Fitting a nanobody to a SPOR domain protein

A surface that mixes greasy side chains with charged ones poses an awkward problem: a binder has to cover the hydrophobic parts without stripping water from charges it cannot pair. The largely helical site considered here, on a SPOR domain-containing protein from Pseudoxanthomonas, is such a surface, with valine, isoleucine and methionine lying among arginines and acidic residues.

The target sequence: MRREQKQVFLLHLGSRQSIGPDDLRVIWATACESGDVHVSRRVQQSSVDGTRPCYGLWVRRTFNRVAAEERLRAMLDARGYLFTLTPMPI

The starting nanobody: QLQLVESGGGLVQAGGSMRLSCAASGSISYYLMGWHRQAPGKQRELVAAIDGPYTFYDDSVKGRFTISRDNTKNTVYLQMNSLKVEDTAVYYCARWSPGAYDDSTYWGQGTQVTVSS

Predicted starting complex, target first:
């Protein structure tokens, strides 16, 4: 029986920044050390700055959440992204 | 304009080894580099990726394949050991987005790997 996917983070980028969906999935897979991952596009509304790119980051199996977050932050920082990474409950 | 040129593909017997190379015409330092493969009738899939100290391997190749890079030669390698018939595919090198304000992705032309039983 296939494990259910679980969203573990919500990622917001800076208003003038973008990332291709394939690139983000590769970054997320690398951070998780797993190819069993998914990225979903979300829409985040802001009354001041307009809509910023927003993505759900999903995994299908148990992973080291702390290590994955550390790697993801390092990878995004190295590329000059401005971002907010919000952990989901559980 | 960055060019990526794969080499090292060919025919190999199952259980054998092969090393693919991806030579870039410019710097690969500070970039996410990786390999995808596409078997006939299947979707292209991520095989391995490298970004500084961080590496990723698909479950189907973990323990058998090793990605590495030589930044002084602007070259990425994929060492493939214990090859199986199901590893038969065209292997593509890629350099992904270099940063927040440059989202260019570059792909090589691909190199055929054929594993015979």
């Amino acid at each position: 029986m296939r494990r259910e996917q679980k969203q573990v983070f919500l990622l917001h980028l800076g208003s003038r920044q973008s990332i291709g969906p394939d690139d983000l999935r590769v970054i997320w897979a690398t951070a998780c050390e797993s190819g069993d991952v998914h990225v979903s596009r979300r829409v985040q509304q802001s009354s001041v700055d307009g809509t910023r790119p927003c993505y759900g980051l999903w995994v299908r199996r148990t992973f080291n959440r702390v290590a994955a977050e550390e790697r993801l932050r390092a990878m995004l920082d190295a590329r000059g992204y401005l971002f907010t990474l919000t952990p989901m409950p559980i | 304009q960055l060019q990526l040129v794969e080499s090292g593909g060919g025919l190999v017997q199952a259980g054998g080894s092969m090393r693919l190379s991806c030579a870039a015409s410019g710097s690969i330092s500070y970039y996410l580099m990786g390999w995808h493969r596409q078997a006939p009738g299947k979707q292209r899939e991520l095989v391995a990726a490298i970004d500084g100290p961080y590496t990723f391997y698909d479950d189907s190749v973990k323990g058998r394949f090793t990605i590495s890079r030589d930044n002084t030669k602007n070259t990425v390698y994929l060492q493939m050991n214990s090859l199986k018939v199901e590893d038969t595919a065209v292997y593509y090198c890629a350099r992904w987005s270099p940063g927040a304000y440059d989202d260019s992705t570059y792909w090589g032309q691909g190199t055929q790997v054929t594993v015979s039983s």

Residues are numbered sequentially along each chain, not by an antibody scheme. Every structure was predicted, and every effect on binding was computed from those models rather than measured. Each design was made from the best one so far, the incumbent. At first this was the starting nanobody, which could not be placed on the target with confidence.

Design 1 made the substitution A100G in CDR3, and predicted affinity fell. Glycine removes a methyl group and loosens the backbone, but neither version had a reliable binding position, so no contacts explain the loss.

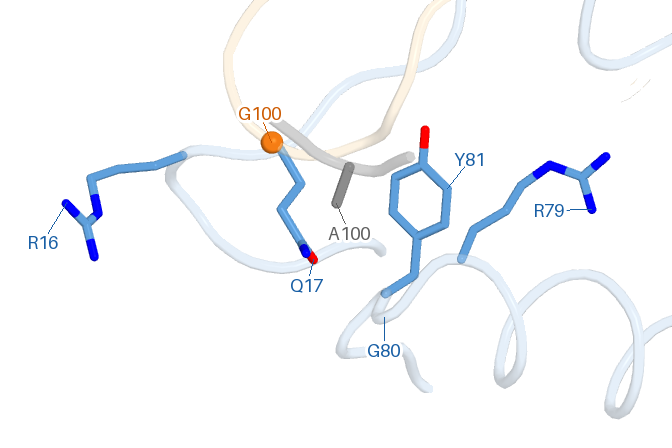
A100G, with the old side chain in gray, the new residue in orange and target residues R16, Q17, R79, G80 and Y81 in blue. These views use one predicted model apiece and draw its polar contacts as dashes; the text goes by what most predictions agree on, which may be fewer bonds.

Design 2, D51I in CDR2, was predicted to bind more weakly. It traded a carboxylate for a branched hydrocarbon. The charge may have been useful, though the models were too uncertain to show a partner for it.

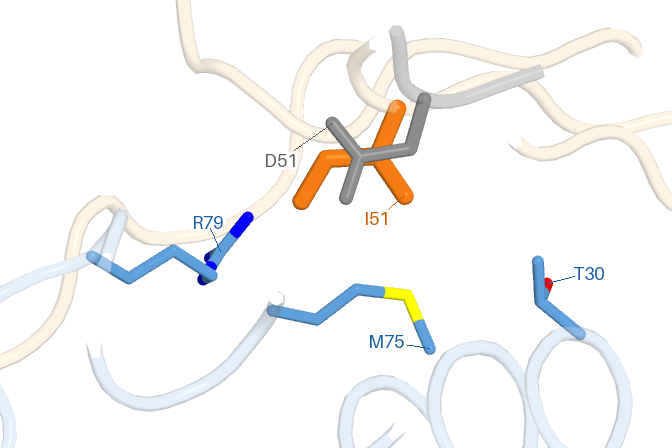
D51I, shown with target residues T30, M75 and R79.

Design 3 combined L32D in CDR1 with A100Y, and predicted binding was reduced. Without a dependable complex, the new charge and the new aromatic ring could not be judged separately. The starting nanobody remained the incumbent.

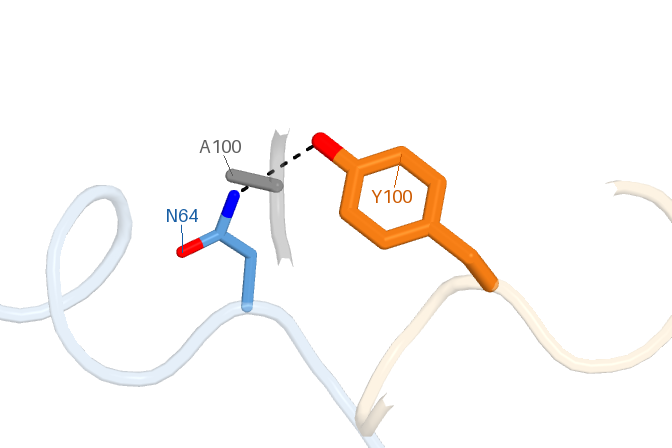
A100Y and target residue N64, with the old binder overlaid on the new pose.

Design 4 paired Y54F in CDR2 with A100P, and predicted affinity rose. The nanobody now took up a well-defined position. Its F54 lay against the target's R71, A74 and M75, while P100 rested on the target's Q17, G80 and Y81 and formed a backbone-to-backbone hydrogen bond with S18. Phenylalanine suits a patch of methionine, alanine and the hydrocarbon stem of arginine, and proline may have held CDR3 in a suitable shape. This comparison alone could not divide the credit, and both substitutions were carried forward.

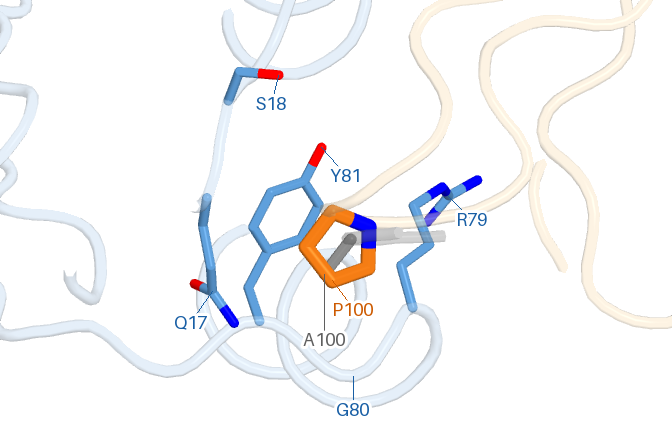
A100P, shown with target residues Q17, S18, R79, G80 and Y81.

Design 5 introduced A49W in CDR2 and was predicted to bind far more weakly. Alanine had only grazed the target's V26 and T30, and with tryptophan the complex could no longer be modelled reliably. The gap beside that helix was probably too narrow for an indole ring. A light contact need not mean there is room to spare.

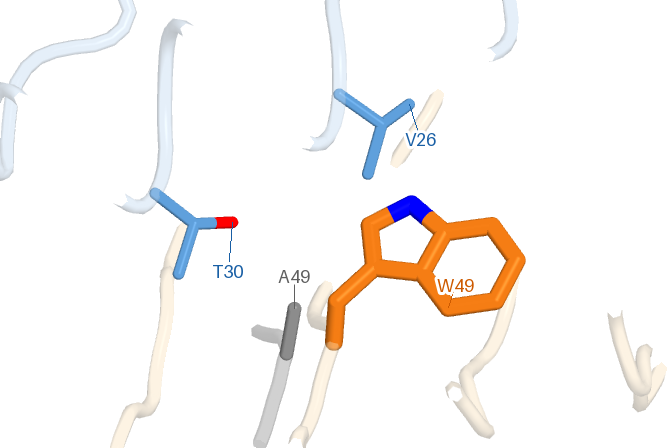
A49W, shown with target residues V26 and T30.

Design 6 carried F54R and the CDR3 substitution P98A, leaving predicted binding essentially unchanged. Arginine kept contact with the target's R71 and M75, perhaps through its long hydrocarbon stem, but lost A74. Position 98 brushed the target's R79 either way, and the hydrogen bond from P100 to the target's S18 disappeared. Neither substitution was kept.

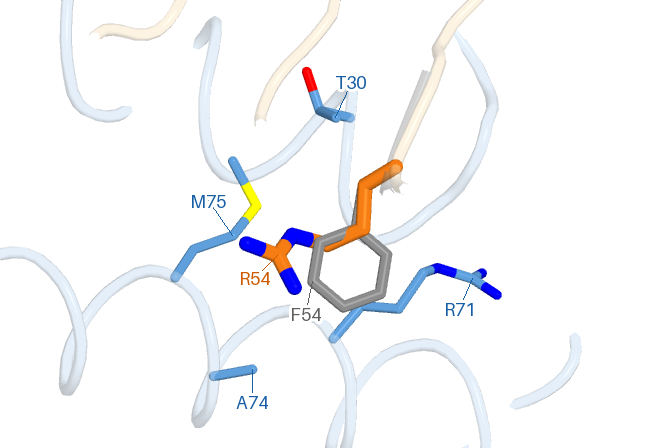
F54R, shown with target residues T30, R71, A74 and M75.

In design 7, G99S in CDR3 made little difference to predicted affinity. Glycine had lightly touched the target's R79 and Y81, whereas serine reached only Y81, and neighbouring P100 lost contact with the target's G80. A small side chain seemed tolerable here without adding anything, and the incumbent stood.

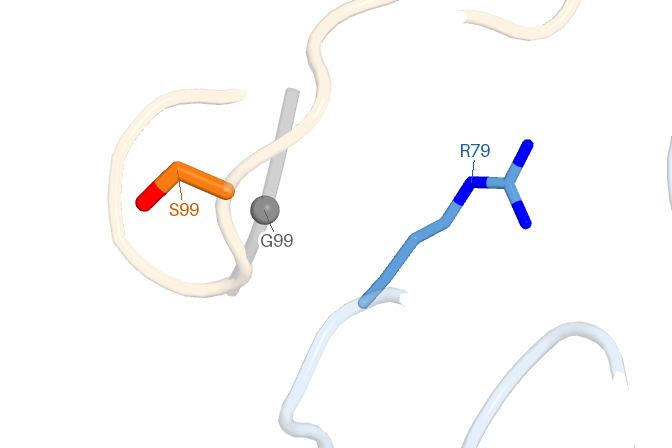
G99S, shown with target residue R79.

Design 8 brought together Y30G in CDR1 and Y101Q in CDR3, and predicted binding was improved. Position 30 skimmed the target's R79 before and after. Y101 had leaned on the target's Q17 and hydrogen-bonded to it, while glutamine made no lasting contact, and P100 lost its bond to the target's S18. These losses do not explain the gain, which cannot be assigned to either substitution alone. Both entered the incumbent.

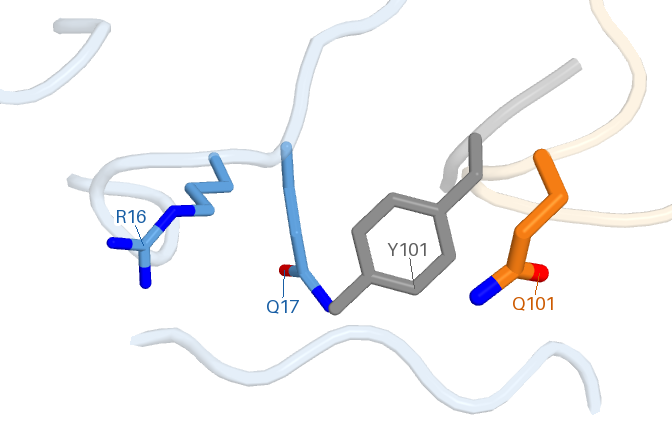
Y101Q, shown with target residues R16 and Q17.

With P100F in design 9, predicted affinity fell sharply. Proline had fitted against the target's Q17, G80 and Y81, but the phenylalanine variant had no trustworthy placement. The larger ring may have crowded these loop residues while also giving up proline's restraint on the backbone.

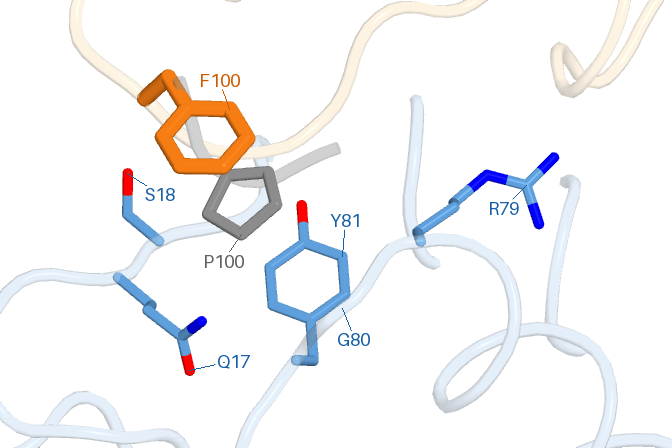
P100F, shown with target residues Q17, S18, R79, G80 and Y81.

Design 10, W96G in CDR3, was predicted to bind more tightly. Tryptophan had pressed against the target's D23 and V26, and glycine retained only a faint contact with D23. Next door, however, the backbone of the nanobody's S97 gained a hydrogen bond to D23. Removing the ring plausibly let the loop offer that aspartate a polar partner in place of a bulky, mostly nonpolar neighbour. This design became the incumbent.

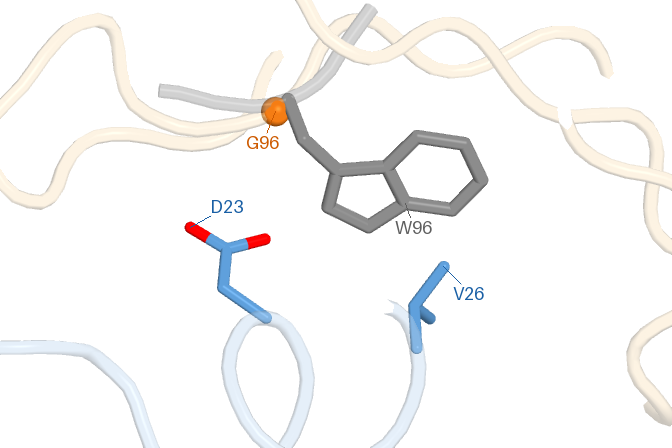
W96G, shown with target residues D23 and V26.

Design 11 combined Y31I in CDR1 with T55L in CDR2, and predicted affinity held about level. Position 31 stayed at the fringe of the target's R79. Leucine at 55 kept threonine's slight contact with the target's T30 and added an equally slight one with E33. Such marginal contacts probably buried little of the new hydrocarbon, and the pair was set aside.

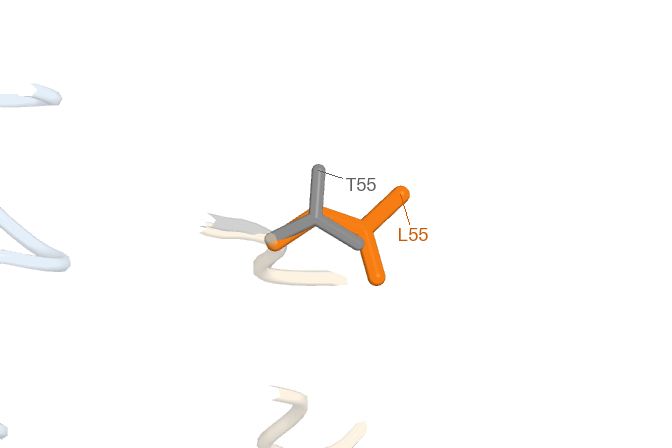
T55L, with no target residue near enough to be drawn.

Design 12 made the single substitution P100A, and predicted binding was greatly reduced. In the incumbent, proline touched the target's Q17, G80 and Y81 and once again had its backbone hydrogen bond to S18. Alanine kept Q17 and Y81, lost G80, and bonded to the backbone of the target's R79 instead of S18. The switch suggests that the loop sat differently without proline, and the result supports a role for A100P in design 4.

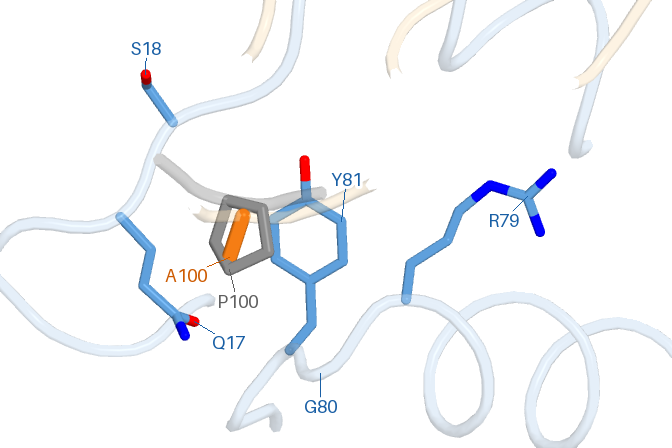
P100A, shown with target residues Q17, S18, R79, G80 and Y81.

Design 13 joined P98G to P100A, and predicted binding was about the same as the incumbent's. A100 made the same contacts as in design 12, and position 98 still only brushed the target's R79. Elsewhere, the nanobody's L32 and S97 both settled against the target's D23, and the S97 backbone gained a hydrogen bond to R79. Adding P98G thus offset the large cost of P100A, possibly because a flexible glycine let the loop rearrange. With no net gain, both prolines stayed.

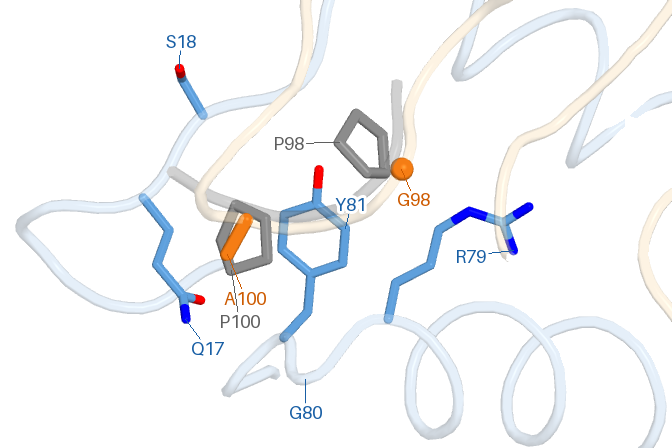
P98G and P100A, shown with target residues Q17, S18, R79, G80 and Y81.

Design 14 carried F56M in CDR2, which was expected to enhance affinity. Phenylalanine had covered the target's A29, T30, E33, S34 and G35, where a helix gives way to a loop. Methionine kept all but G35, and the nanobody's framework residue K62 gained a hydrogen bond to the backbone of the target's E33. A slimmer, more pliable side chain may have followed this surface better and let the lysine approach. The substitution was kept.

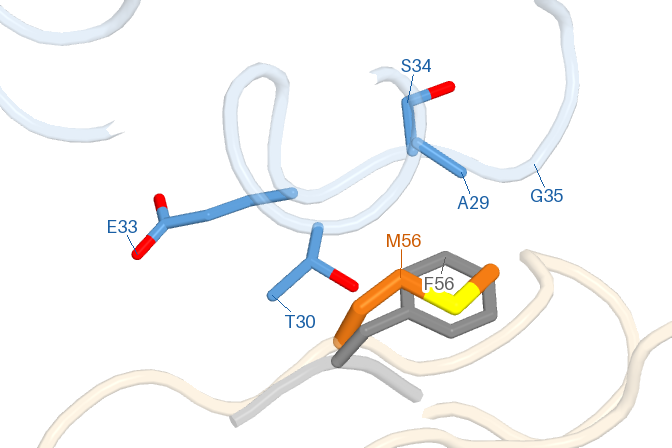
F56M, shown with target residues A29, T30, E33, S34 and G35.

Design 15 paired Y57W in CDR2 with T105P in CDR3, and predicted affinity fell. Tryptophan kept tyrosine's glancing contacts with the target's S34 and G35 but not E33. Proline, lacking threonine's hydroxyl and backbone NH, lost the hydrogen bond to the target's D23, although the nanobody's S97 gained one. The salt bridge from framework residue D59 to the target's R61 also went, as did the bond from K62 to the target's E33. These polar losses could account for the decline, but either substitution might be responsible, and both were dropped.

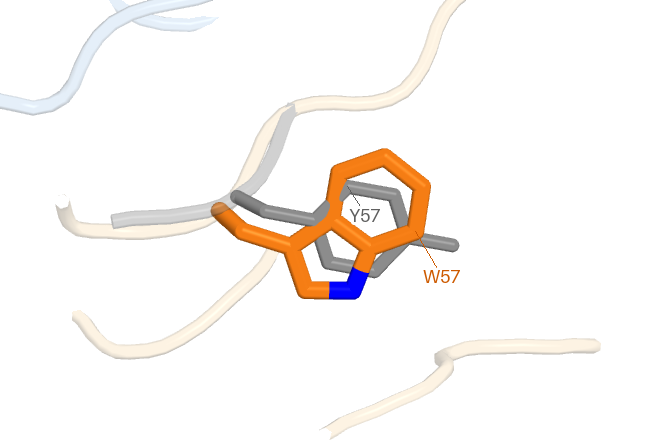
Y57W, with no target residue near enough to be drawn.

In design 16, F54Y and the CDR3 substitution D103S left predicted affinity roughly where it was. Tyrosine met the target's R71, A74 and M75 just as phenylalanine had, suggesting that the hydroxyl mattered little. Serine at 103 stayed in slight contact with the target's D23 and lost a similarly faint one with S18. The incumbent was retained.

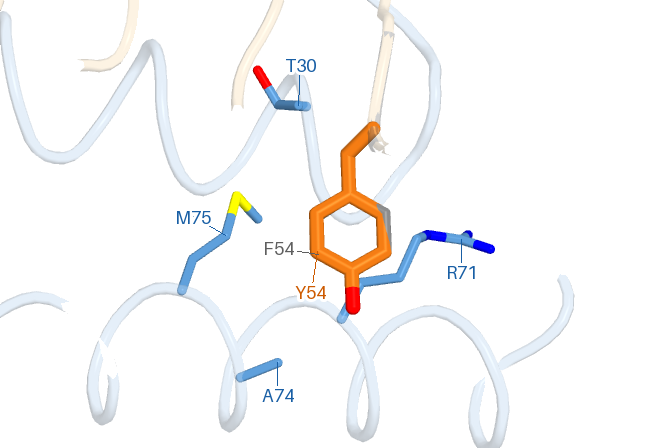
F54Y, shown with target residues T30, R71, A74 and M75.

The best overall was design 14, carrying Y30G, Y54F, F56M, W96G, A100P and Y101Q. It had a confidently modelled interface and was predicted to bind far more tightly than the starting nanobody.

Its sequence: QLQLVESGGGLVQAGGSMRLSCAASGSISGYLMGWHRQAPGKQRELVAAIDGPFTMYDDSVKGRFTISRDNTKNTVYLQMNSLKVEDTAVYYCARGSPGPQDDSTYWGQGTQVTVSS

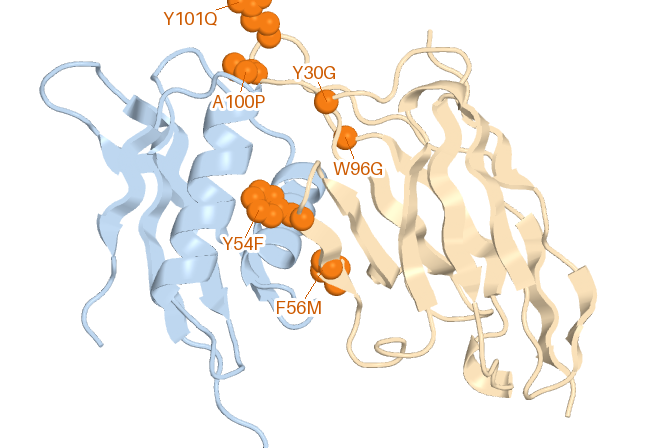
The whole final complex, with the target in pale blue, the nanobody in pale orange and the side chains that differ from the start as orange spheres.

Against this target, the predictions favored well-fitted hydrophobic contacts. Proline at nanobody position 100 suited the target's Q17, G80 and Y81, and alanine matched it only with glycine at 98. Methionine at 56 suited the target's surface from A29 to S34. Position 54 appeared to accept several large side chains against the target's R71 and M75, while the nanobody's L32 and L46 covered the target's V26.

The favored design also supplied polar partners: D51 and D59 for the target's R79 and R61, K62 for the backbone of its E33, and T105 and the S97 backbone for its D23, apparently helped by glycine at 96. The predictions argued against a bulky aromatic residue at nanobody positions 49, 96 or 100, against trading the acid at 51 for a hydrocarbon, and against changes that disturb these polar pairings.